Side-chain swaps in a nanobody designed against a RimJ/RimL family N-acetyltransferase

The target was a RimJ/RimL family protein N-acetyltransferase from the Terrabacteria group, and the sequence used may represent a single domain. The site was a surface of helices and loops with some adjoining strand. All structures and binding effects described here are computed estimates, and experiments would be needed to confirm them.

Target sequence: MELTTERLLLRPWRESDAEALYQYAKDPAVGPIAGWKPHTSVENSREIIRYILSAEGTYAVCLKNDGKPIGCVGLSLGEASNLHLPDTEGEIGYWIGVPFWGQGLIPEAVREVMRHGFEDLKLDKIWCGYFDGNDKSRRVQEKCGFVYHHTNKDIHWKLMDDIRTEHVTCITRQEWERQK

Starting nanobody sequence: QVQLQESGGGLVMTGGSLRLSCAVSGRTSGPYLLAWFRQAPGKEREFVSGMFLATGKTYSADSVKDRFTISRDKTKNTVYLQMNSLKPEDTAVYYCAASLVLGLSLDYDDEDSYYWGQGTQVTVSS

This is the structural model for those sequences.
């Protein structure tokens, strides 16, 4: 259940990670642009680990030298995904703490999760998306080979009580294999 | 948008059991928390039990955790609340609720983040 890259260990979340999670997820620059509220306490973060981040296919992004989480990357399958996908398809989501932006770490993590999805899980297609205006996430998806699919406009995003536009991207197994 | 329709409410004697159902349709993007809330006359709506679809894990309020069980039938897209050992204080309107915007945030008391069913009455008599 662990994946590795050049710089990263991608491992299951543990409730003992709650302090590290809170340190980064409390920052309003991280969650709201991706559609979720900042974490409010270490215990709030611990509950999120227990009930959400402990899902199979959801990884703590850790630097190899440290072992403490600095972000998250996940591959959700079938009905566990936000898109209600067939079991042969998955959806990738991610975030990383502000001090680690601009270092290519999320594209590195996403590529390894894509490899796992296509090679180990035998998926036919992987989806991703970003809210309009989230240029950093758009660039991650472009760097990883995701291709624009469609846009959903005028989404009432209840958690943040605002209106959002989401751009949806995907990559097929065939497209991924051509890049390799 | 998600649509929620509760059923299975009714009158039951103290110590009895009742099973509530919630049909879920019109799914959209976003991981779900599927939950039951209840509201007794003159009281605020309170969380009863919930299921996080990402993990399948459940959480129940302390007052009901030994007696009520939330479950889901994936093939029928229906969530259930099995209520055992019912007491008069369990009398309330029971609401099914769904949160489509989960990300990395939990707030059981933020009613504005949920879609709500219309409710079903449960009455527990002495």
């Amino acid at each position: 259940m662990e994946l590795t890259t050049e710089r990263l260990l991608l491992r299951p979340w543990r409730e003992s990670d709650a302090e590290a999670l809170y340190q980064y997820a409390k920052d309003p620059a991280v969650g709201p642009i991706a559609g979720w509220k900042p974490h409010t306490s270490v215990e709030n973060s611990r509950e999120i680990i227990r009930y959400i981040l402990s899902a199979e296919g959801t990884y703590a992004v850790c630097l190899k030298n440290d072992g403490k989480p600095i972000g998250c990357v996940g591959l959700s399958l079938g009905e566990a995904s936000n898109l209600h996908l067939p079991d042969t398809e998955g959806e990738i989501g991610y975030w990383i703490g502000v001090p680690f932006w601009g270092q290519g770490l999320i594209p590195e993590a996403v590529r390894e999760v894509m490899r796992h999805g296509f090679e180990d899980l035998k998926l036919d297609k992987i989806w991703c998306g970003y809210f309009d205006g989230n240029d950093k996430s758009r660039r991650v998806q472009e760097k990883c080979g995701f291709v624009y699919h469609h846009t959903n406009k005028d989404i009432h995003w209840k958690l943040m009580d605002d209106i959002r536009t989401e751009h949806v991207t995907c990559i097929t197994r065939q497209e991924w294999e051509r890049q390799k | 948008q998600v649509q929620l329709q509760e059923s299975g409410g009714g009158l039951v004697m103290t110590g009895g059991s009742l099973r509530l159902s919630c049909a879920v349709s019109g799914r959209t993007s976003g991981p779900y928390l599927l939950a039951w809330f209840r509201q007794a006359p003159g009281k605020e709506r309170e969380f009863v039990s919930g299921m996080f679809l990402a993990t399948g894990k459940t959480y129940s309020a302390d007052s009901v955790k030994d007696r009520f069980t939330i479950s889901r039938d994936k093939t029928k897209n229906t969530v259930y609340l099995q209520m055992n050992s019912l007491k008069p204080e369990d009398t309330a309107v029971y609401y099914c609720a769904a949160s489509l915007v989960l990300g990395l945030s939990l707030d059981y008391d933020d009613e504005d983040s949920y879609y709500w069913g219309q409710g079903t009455q449960v009455t527990v008599s002495s």

Residues are numbered sequentially along each chain, not by an antibody scheme, and belong to the binder unless assigned to the target. Initially, CDR1 lay against target H84, CDR2 covered the helix bearing target Y51, and framework R72 formed a salt bridge with target E79. CDR3 reached target W36, L53 and W95, with its far end beside target K158. Each variant was built from, and compared with, the best design so far, called the template.

The first variant was G30S/A54L/S105I. G30 in CDR1 grazed target N82, A54 in CDR2 grazed target I52 and A55, and S105 in CDR3 hydrogen-bonded to the backbone of target K37. With these swaps, predicted affinity fell, and the template was kept. S30 remained marginal, while L54 met target A80 and Y32 met target I52. I105, lacking a hydroxyl, lost the hydrogen bond and only skimmed target E47. That loss may have contributed, although the swaps were not separated.

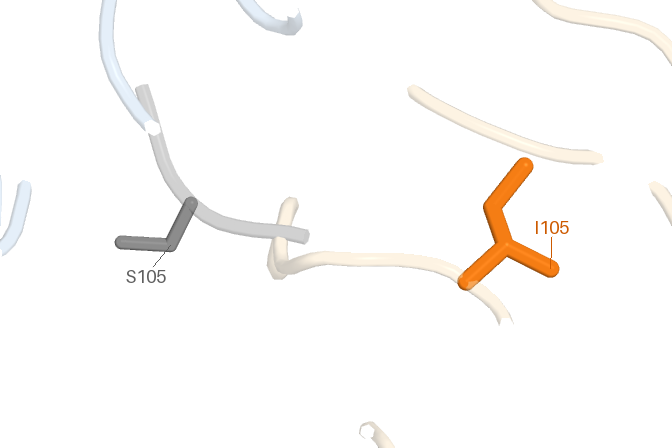
S105I with the old binder overlaid on the new pose and no target residue near enough to draw; close-ups show old side chains in gray, new ones in orange and target residues in blue. Each close-up shows one of several predicted models, with close polar atoms joined by dashes; the text counts only contacts that most of the models share.

L100R/G103L/L104G altered CDR3. L100 had no stable contact and G103 only brushed target W36, whereas L104 rested against target W36, I48, L53 and W95 and bonded through its backbone to target H39. The variant was predicted to bind better and became the template. L103 took over the contacts with target W36, L53, W95 and H39, leaving G104 at the margin. R100 reached target W157, and L102 gained target L159. The hydrophobic anchor had thus moved by one position, and glycine may have given the loop freedom to seat it.

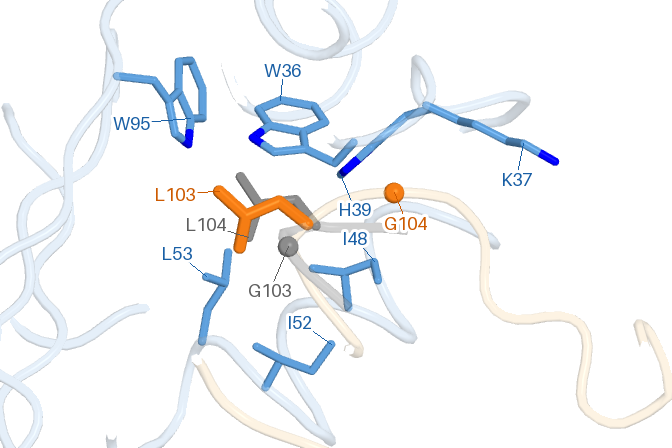
L104G and G103L with target W36, K37, H39, I48, I52, L53 and W95.

D112E lengthened an acidic CDR3 residue that lightly touched target K158. The change left predicted affinity about the same and was not retained. E112 made a backbone hydrogen bond to target K158 but sat near the like charge of target D161, so the two effects may have offset each other.

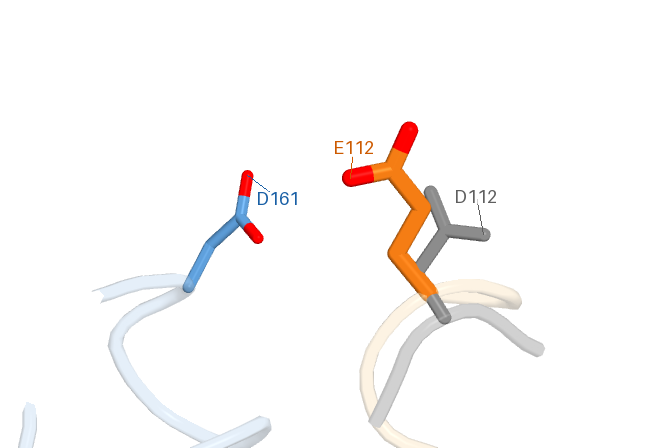
D112E with target D161.

L102V shortened a CDR3 side chain lying against target W36, W157 and L159. This swap disfavored binding in the model and was discarded. V102 kept only target W36. Valine may have given up leucine's reach while its branching near the backbone also constrained the loop.

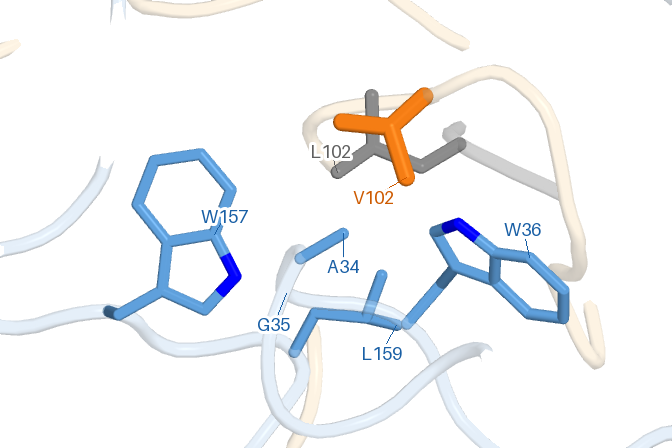
L102V with target A34, G35, W36, W157 and L159.

S105P replaced a serine that, in this template, only skirted target K37, P38, T40 and N44. The computed effect on binding was positive, and the variant became the template. P105 fitted against target K37, P38 and N44, and F52 gained target I52, although Y114 lost its backbone bond to target K158. The proline ring probably supplied a compact contact surface while stiffening CDR3 beside the anchor.

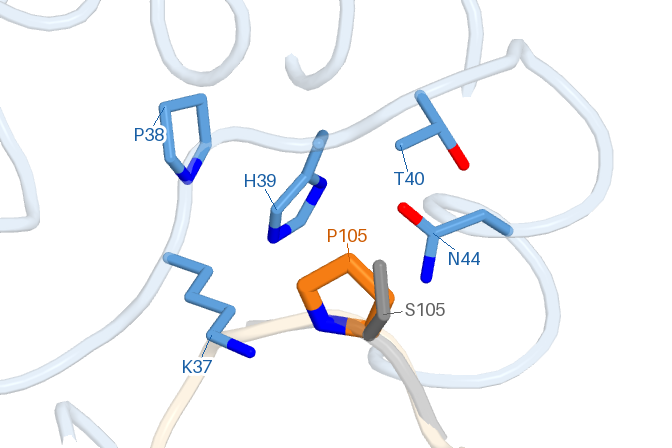
S105P with target K37, P38, H39, T40 and N44.

K57R/D112E/S113F spanned CDR2 and CDR3. K57 lay along target R50 and Y51 and hydrogen-bonded to the backbone of the former; D112 had a backbone bond to target K158, which S113 grazed. With these swaps, predicted affinity stayed about where it was, and the template stood. R57 reproduced the lysine contacts, as might be expected of another long hydrogen-bond donor. Neither E112 nor F113 engaged the target steadily, and Y114 replaced Y115 against target K158.

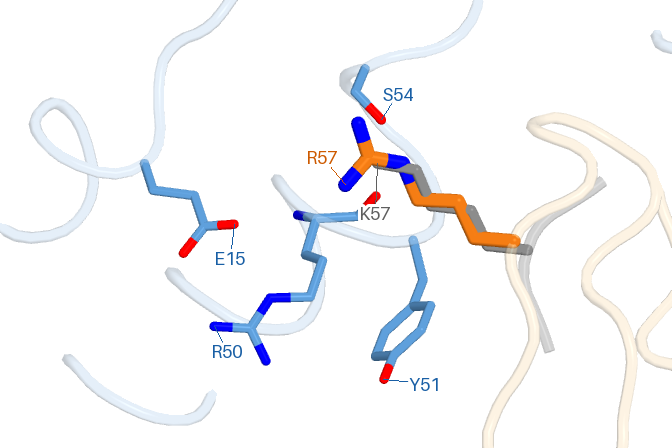
K57R with target E15, R50, Y51 and S54.

L103F/Y108R/Y114S changed CDR3, where L103 held target W36, L53 and H39, Y108 hydrogen-bonded to target E47, and Y114 brushed target K158. The variant was predicted to bind worse and was dropped. F103 extended to target C72, G93 and W95, R108 formed a salt bridge with target E47, and S114 made a backbone bond to target K158. However, hydrogen bonds from G30, R100 and D112 to target E79, N82 and K158, respectively, disappeared. The local gains may have come at the expense of fit elsewhere.

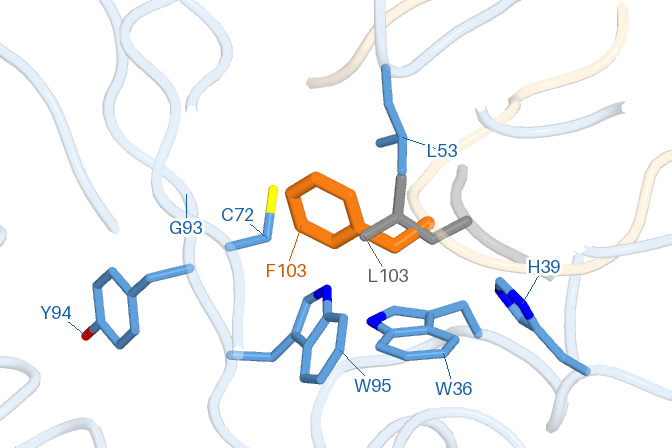
L103F with target W36, H39, L53, C72, G93, Y94 and W95.

Y115P removed an aromatic ring at the end of CDR3 that rested on target K158. The change decreased predicted affinity and was not kept. P115 made no lasting contact. Loss of the ring against the lysine was a plausible cause, as was proline's restriction of the backbone where the loop rejoins the framework.

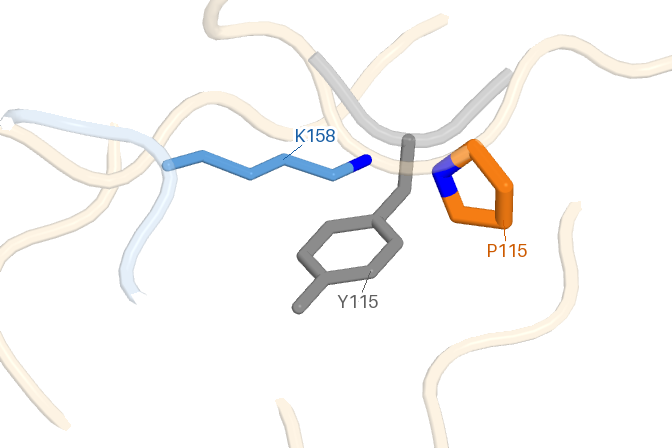
Y115P with target K158.

L103M/G104H/S113N replaced the anchor against target W36 and L53, the glycine loosely bordering target W36 and K37, and the serine near target K158. Together these swaps disfavored modelled binding, so the template remained. M103 added target I48 and W95, H104 bonded to the backbone of target K37, and both H104 and N113 met target L159. Meanwhile, G30 and R100 lost their bonds to target E79 and N82. A bulkier CDR3 may again have disturbed neighboring contacts.

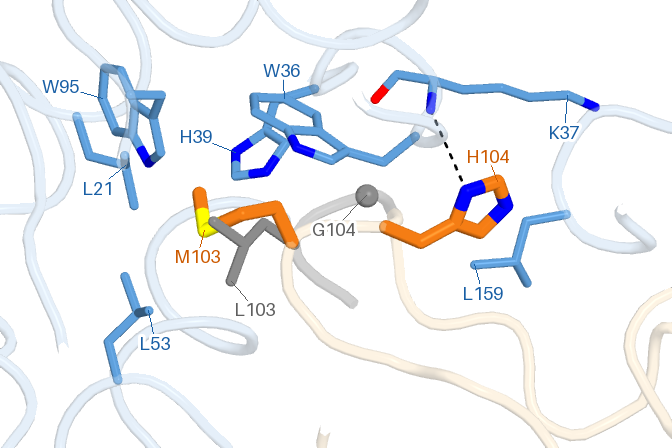
L103M and G104H with target L21, W36, K37, H39, L53, W95 and L159.

In L102R/L103I/Y108F, the outgoing L102 contacted target W36, W157 and L159, L103 was the anchor against target W36 and L53, and Y108 bonded to target E47. The predicted effect was negative, and the variant was set aside. R102 kept the same partners and I103 added target I48 and W95, but F108, without a hydroxyl, left target E47. R100 and D112 also lost their hydrogen bonds. These losses, or the new charge among hydrophobic residues, could have been responsible.

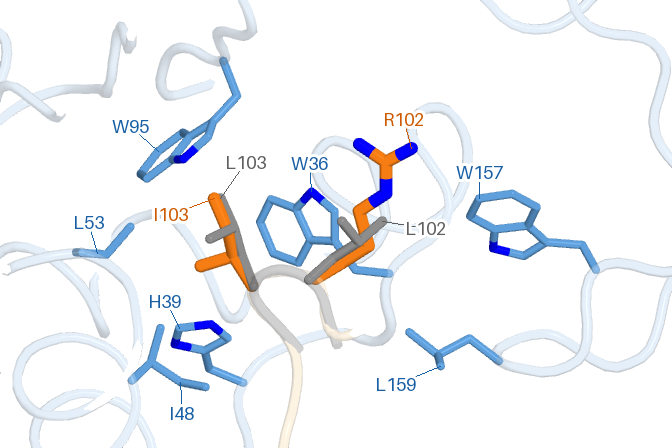
L103I and L102R with target W36, H39, I48, L53, W95, W157 and L159.

P31K/Y59W/R100T involved every CDR. P31 rested on target N82, Y59 grazed target Y51, and R100 hydrogen-bonded to target N82 while lying against target W157. With these swaps, predicted affinity fell sharply, and none was retained. K31 and W59 made only glancing contacts, while T100 kept target W157 but no longer reached target N82. G30 also lost its backbone bond to target S81. Weakening the hold on this target loop from both CDR1 and CDR3 was a likely cause.

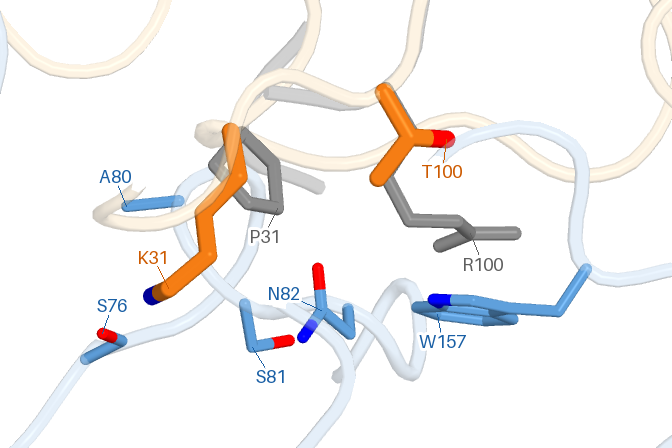
R100T and P31K with target S76, A80, S81, N82 and W157.

G30K/R100F/D112T replaced the glycine paired backbone to backbone with target E79 and S81, the arginine bridging target N82 and W157, and the aspartate bonded to target K158. The variant was predicted to bind far worse and was discarded. The pose shifted: K30 lay along target E79 to N82, F100 moved to target K158 and L159, and T112 disengaged. The salt bridge from R72 to target E79 was lost, along with some CDR2 contacts. Phenylalanine could not supply arginine's hydrogen bond, but the swap at position 30 may also have driven the shift.

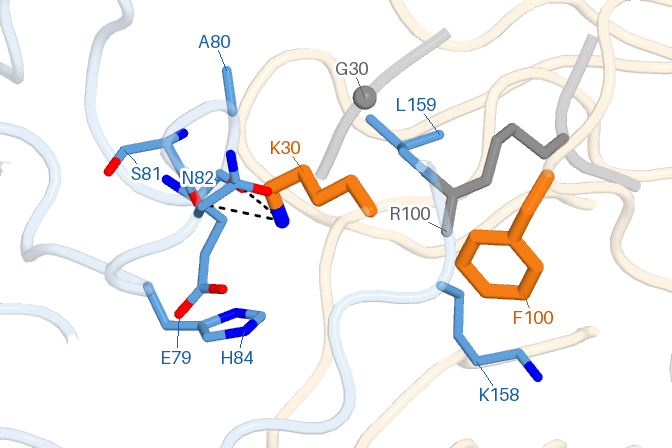
G30K and R100F, with the old binder overlaid on the new pose, beside target E79, A80, S81, N82, H84, K158 and L159.

Y115F removed the hydroxyl from the ring resting on target K158. The change did not appreciably alter predicted affinity and was not carried forward. F115 kept the contact, suggesting that the hydroxyl contributed little.

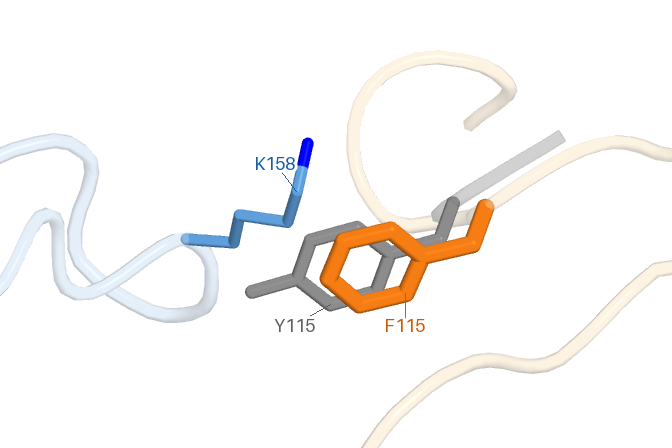
Y115F with target K158.

T55L/R100K/G104N changed a CDR2 threonine that bonded to the backbone of target Y51 and nestled against target I52 and A55, the arginine at target N82 and W157, and the glycine beside the anchor. These swaps strongly disfavored predicted binding, and the template was kept. The complex could not be modelled reliably, so new contacts could not be assigned. Leucine lacks threonine's hydroxyl, lysine has less reach than arginine, and asparagine is less flexible than glycine; any of these could have mattered.

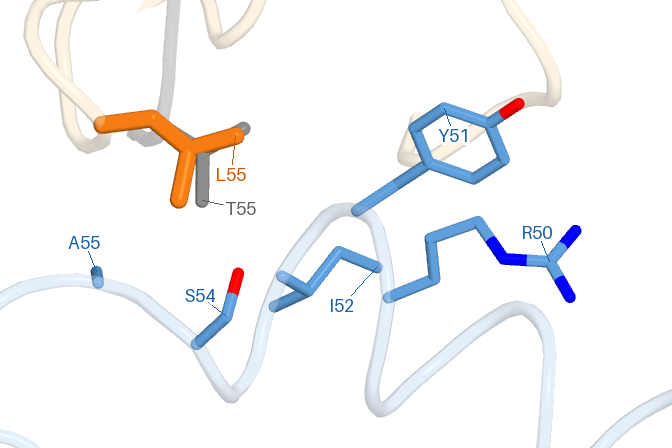
T55L with target R50, Y51, I52, S54 and A55.

P31S/K57R/L102G replaced the proline on target N82, the lysine along target R50 and Y51, and the leucine against target W36, W157 and L159. The computed effect was positive, and the variant became the template. S31 and S29 hydrogen-bonded to target N82, while R27 and T28 engaged target H84, although the bonds from G30 to target E79 and S81 and the R72 salt bridge were lost. R57 preserved the lysine contacts, and G102 made only faint ones. Serine may have let CDR1 settle differently. Because valine at 102 had scored worse, glycine either offered useful flexibility or carried a cost that the other swaps outweighed.

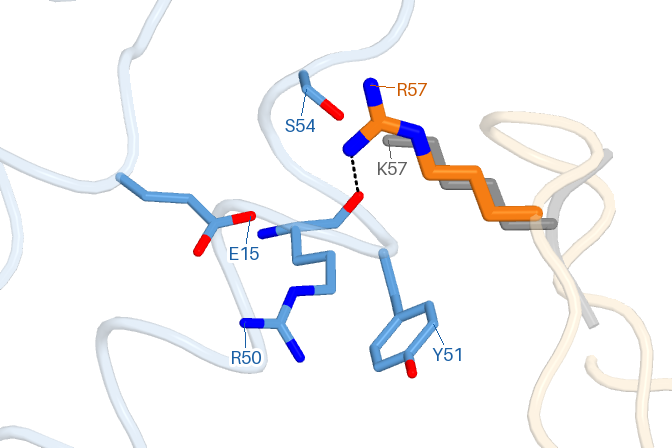
K57R with target E15, R50, Y51 and S54.

S113F was then made alone, at a serine that just brushed target K158. Predicted affinity fell, and the swap was dropped. F113 found no steady partner, while T28 lost its bond to target H84 and R100 lay less closely against target N82. The contacts did not explain these distant changes, and the same swap had been tolerated in combination on an earlier template.

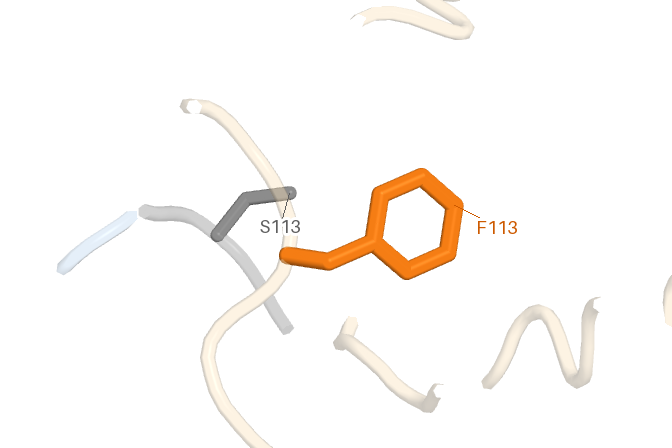
S113F, with no target residue near enough to draw.

R27Q/F52G/Y114H replaced residues lying against target H84, lying against target Y51, and grazing target K158, respectively. The variant was predicted to bind far worse and was not kept. Q27 and H114 had no stable contacts, and G52 scarcely reached target Y51. CDR1 rearranged, losing the bonds from T28 and S29 to target H84 and N82. Removing an aromatic partner of target Y51 and loosening CDR1 probably both contributed.

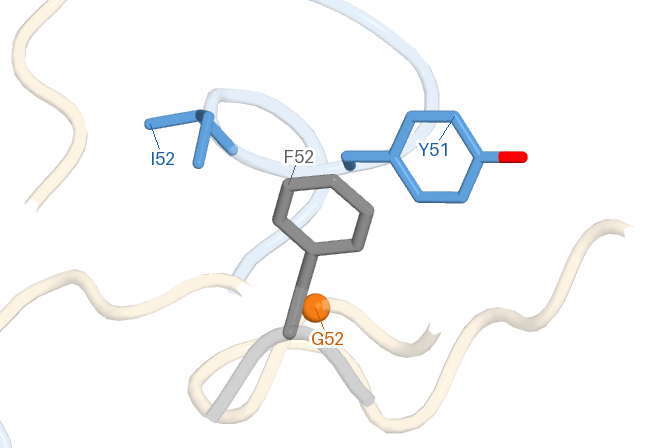
F52G with target Y51 and I52.

The best design overall carried P31S/K57R/L100R/L102G/G103L/L104G/S105P. It was predicted to bind far better than the starting nanobody, with a confidently modelled interface.

Final nanobody sequence: QVQLQESGGGLVMTGGSLRLSCAVSGRTSGSYLLAWFRQAPGKEREFVSGMFLATGRTYSADSVKDRFTISRDKTKNTVYLQMNSLKPEDTAVYYCAASRVGLGPLDYDDEDSYYWGQGTQVTVSS

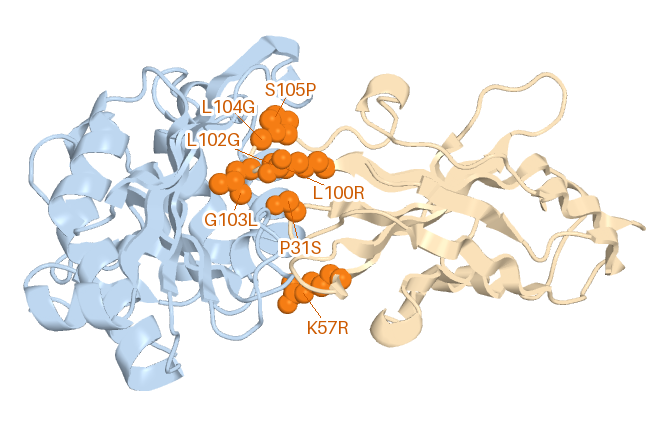
The whole final complex, with the target in pale blue, the binder in pale orange and side chains that differ from the start as orange spheres.

For this target, the predictions favored a leucine anchor at 103 against target W36 and L53, followed by glycine at 104 and proline at 105 against target K37, P38 and N44. L106 covered target E47 and I48, and the Y108 hydroxyl bonded to target E47. Arginine at 100 linked target N82 and W157; every variant replacing it fared far worse, although always with other swaps present. Around target Y51, the favored arrangement had aromatic residues at 52 and 59, a small hydrogen-bonding residue at 55, and arginine or lysine at 57. In CDR1, it had R27 against target H84 and small residues at 29 to 31 hydrogen-bonding to target A80 and N82.

The predictions argued against valine at 102, proline in place of an aromatic ring at 115, and phenylalanine at 113 in the final design. They also did not favor the combinations that replaced L103, put a side chain at 30 or restored one at 104. Extra contacts in one place tended not to improve predicted binding when the hold on the target loop from E79 to H84 was weakened.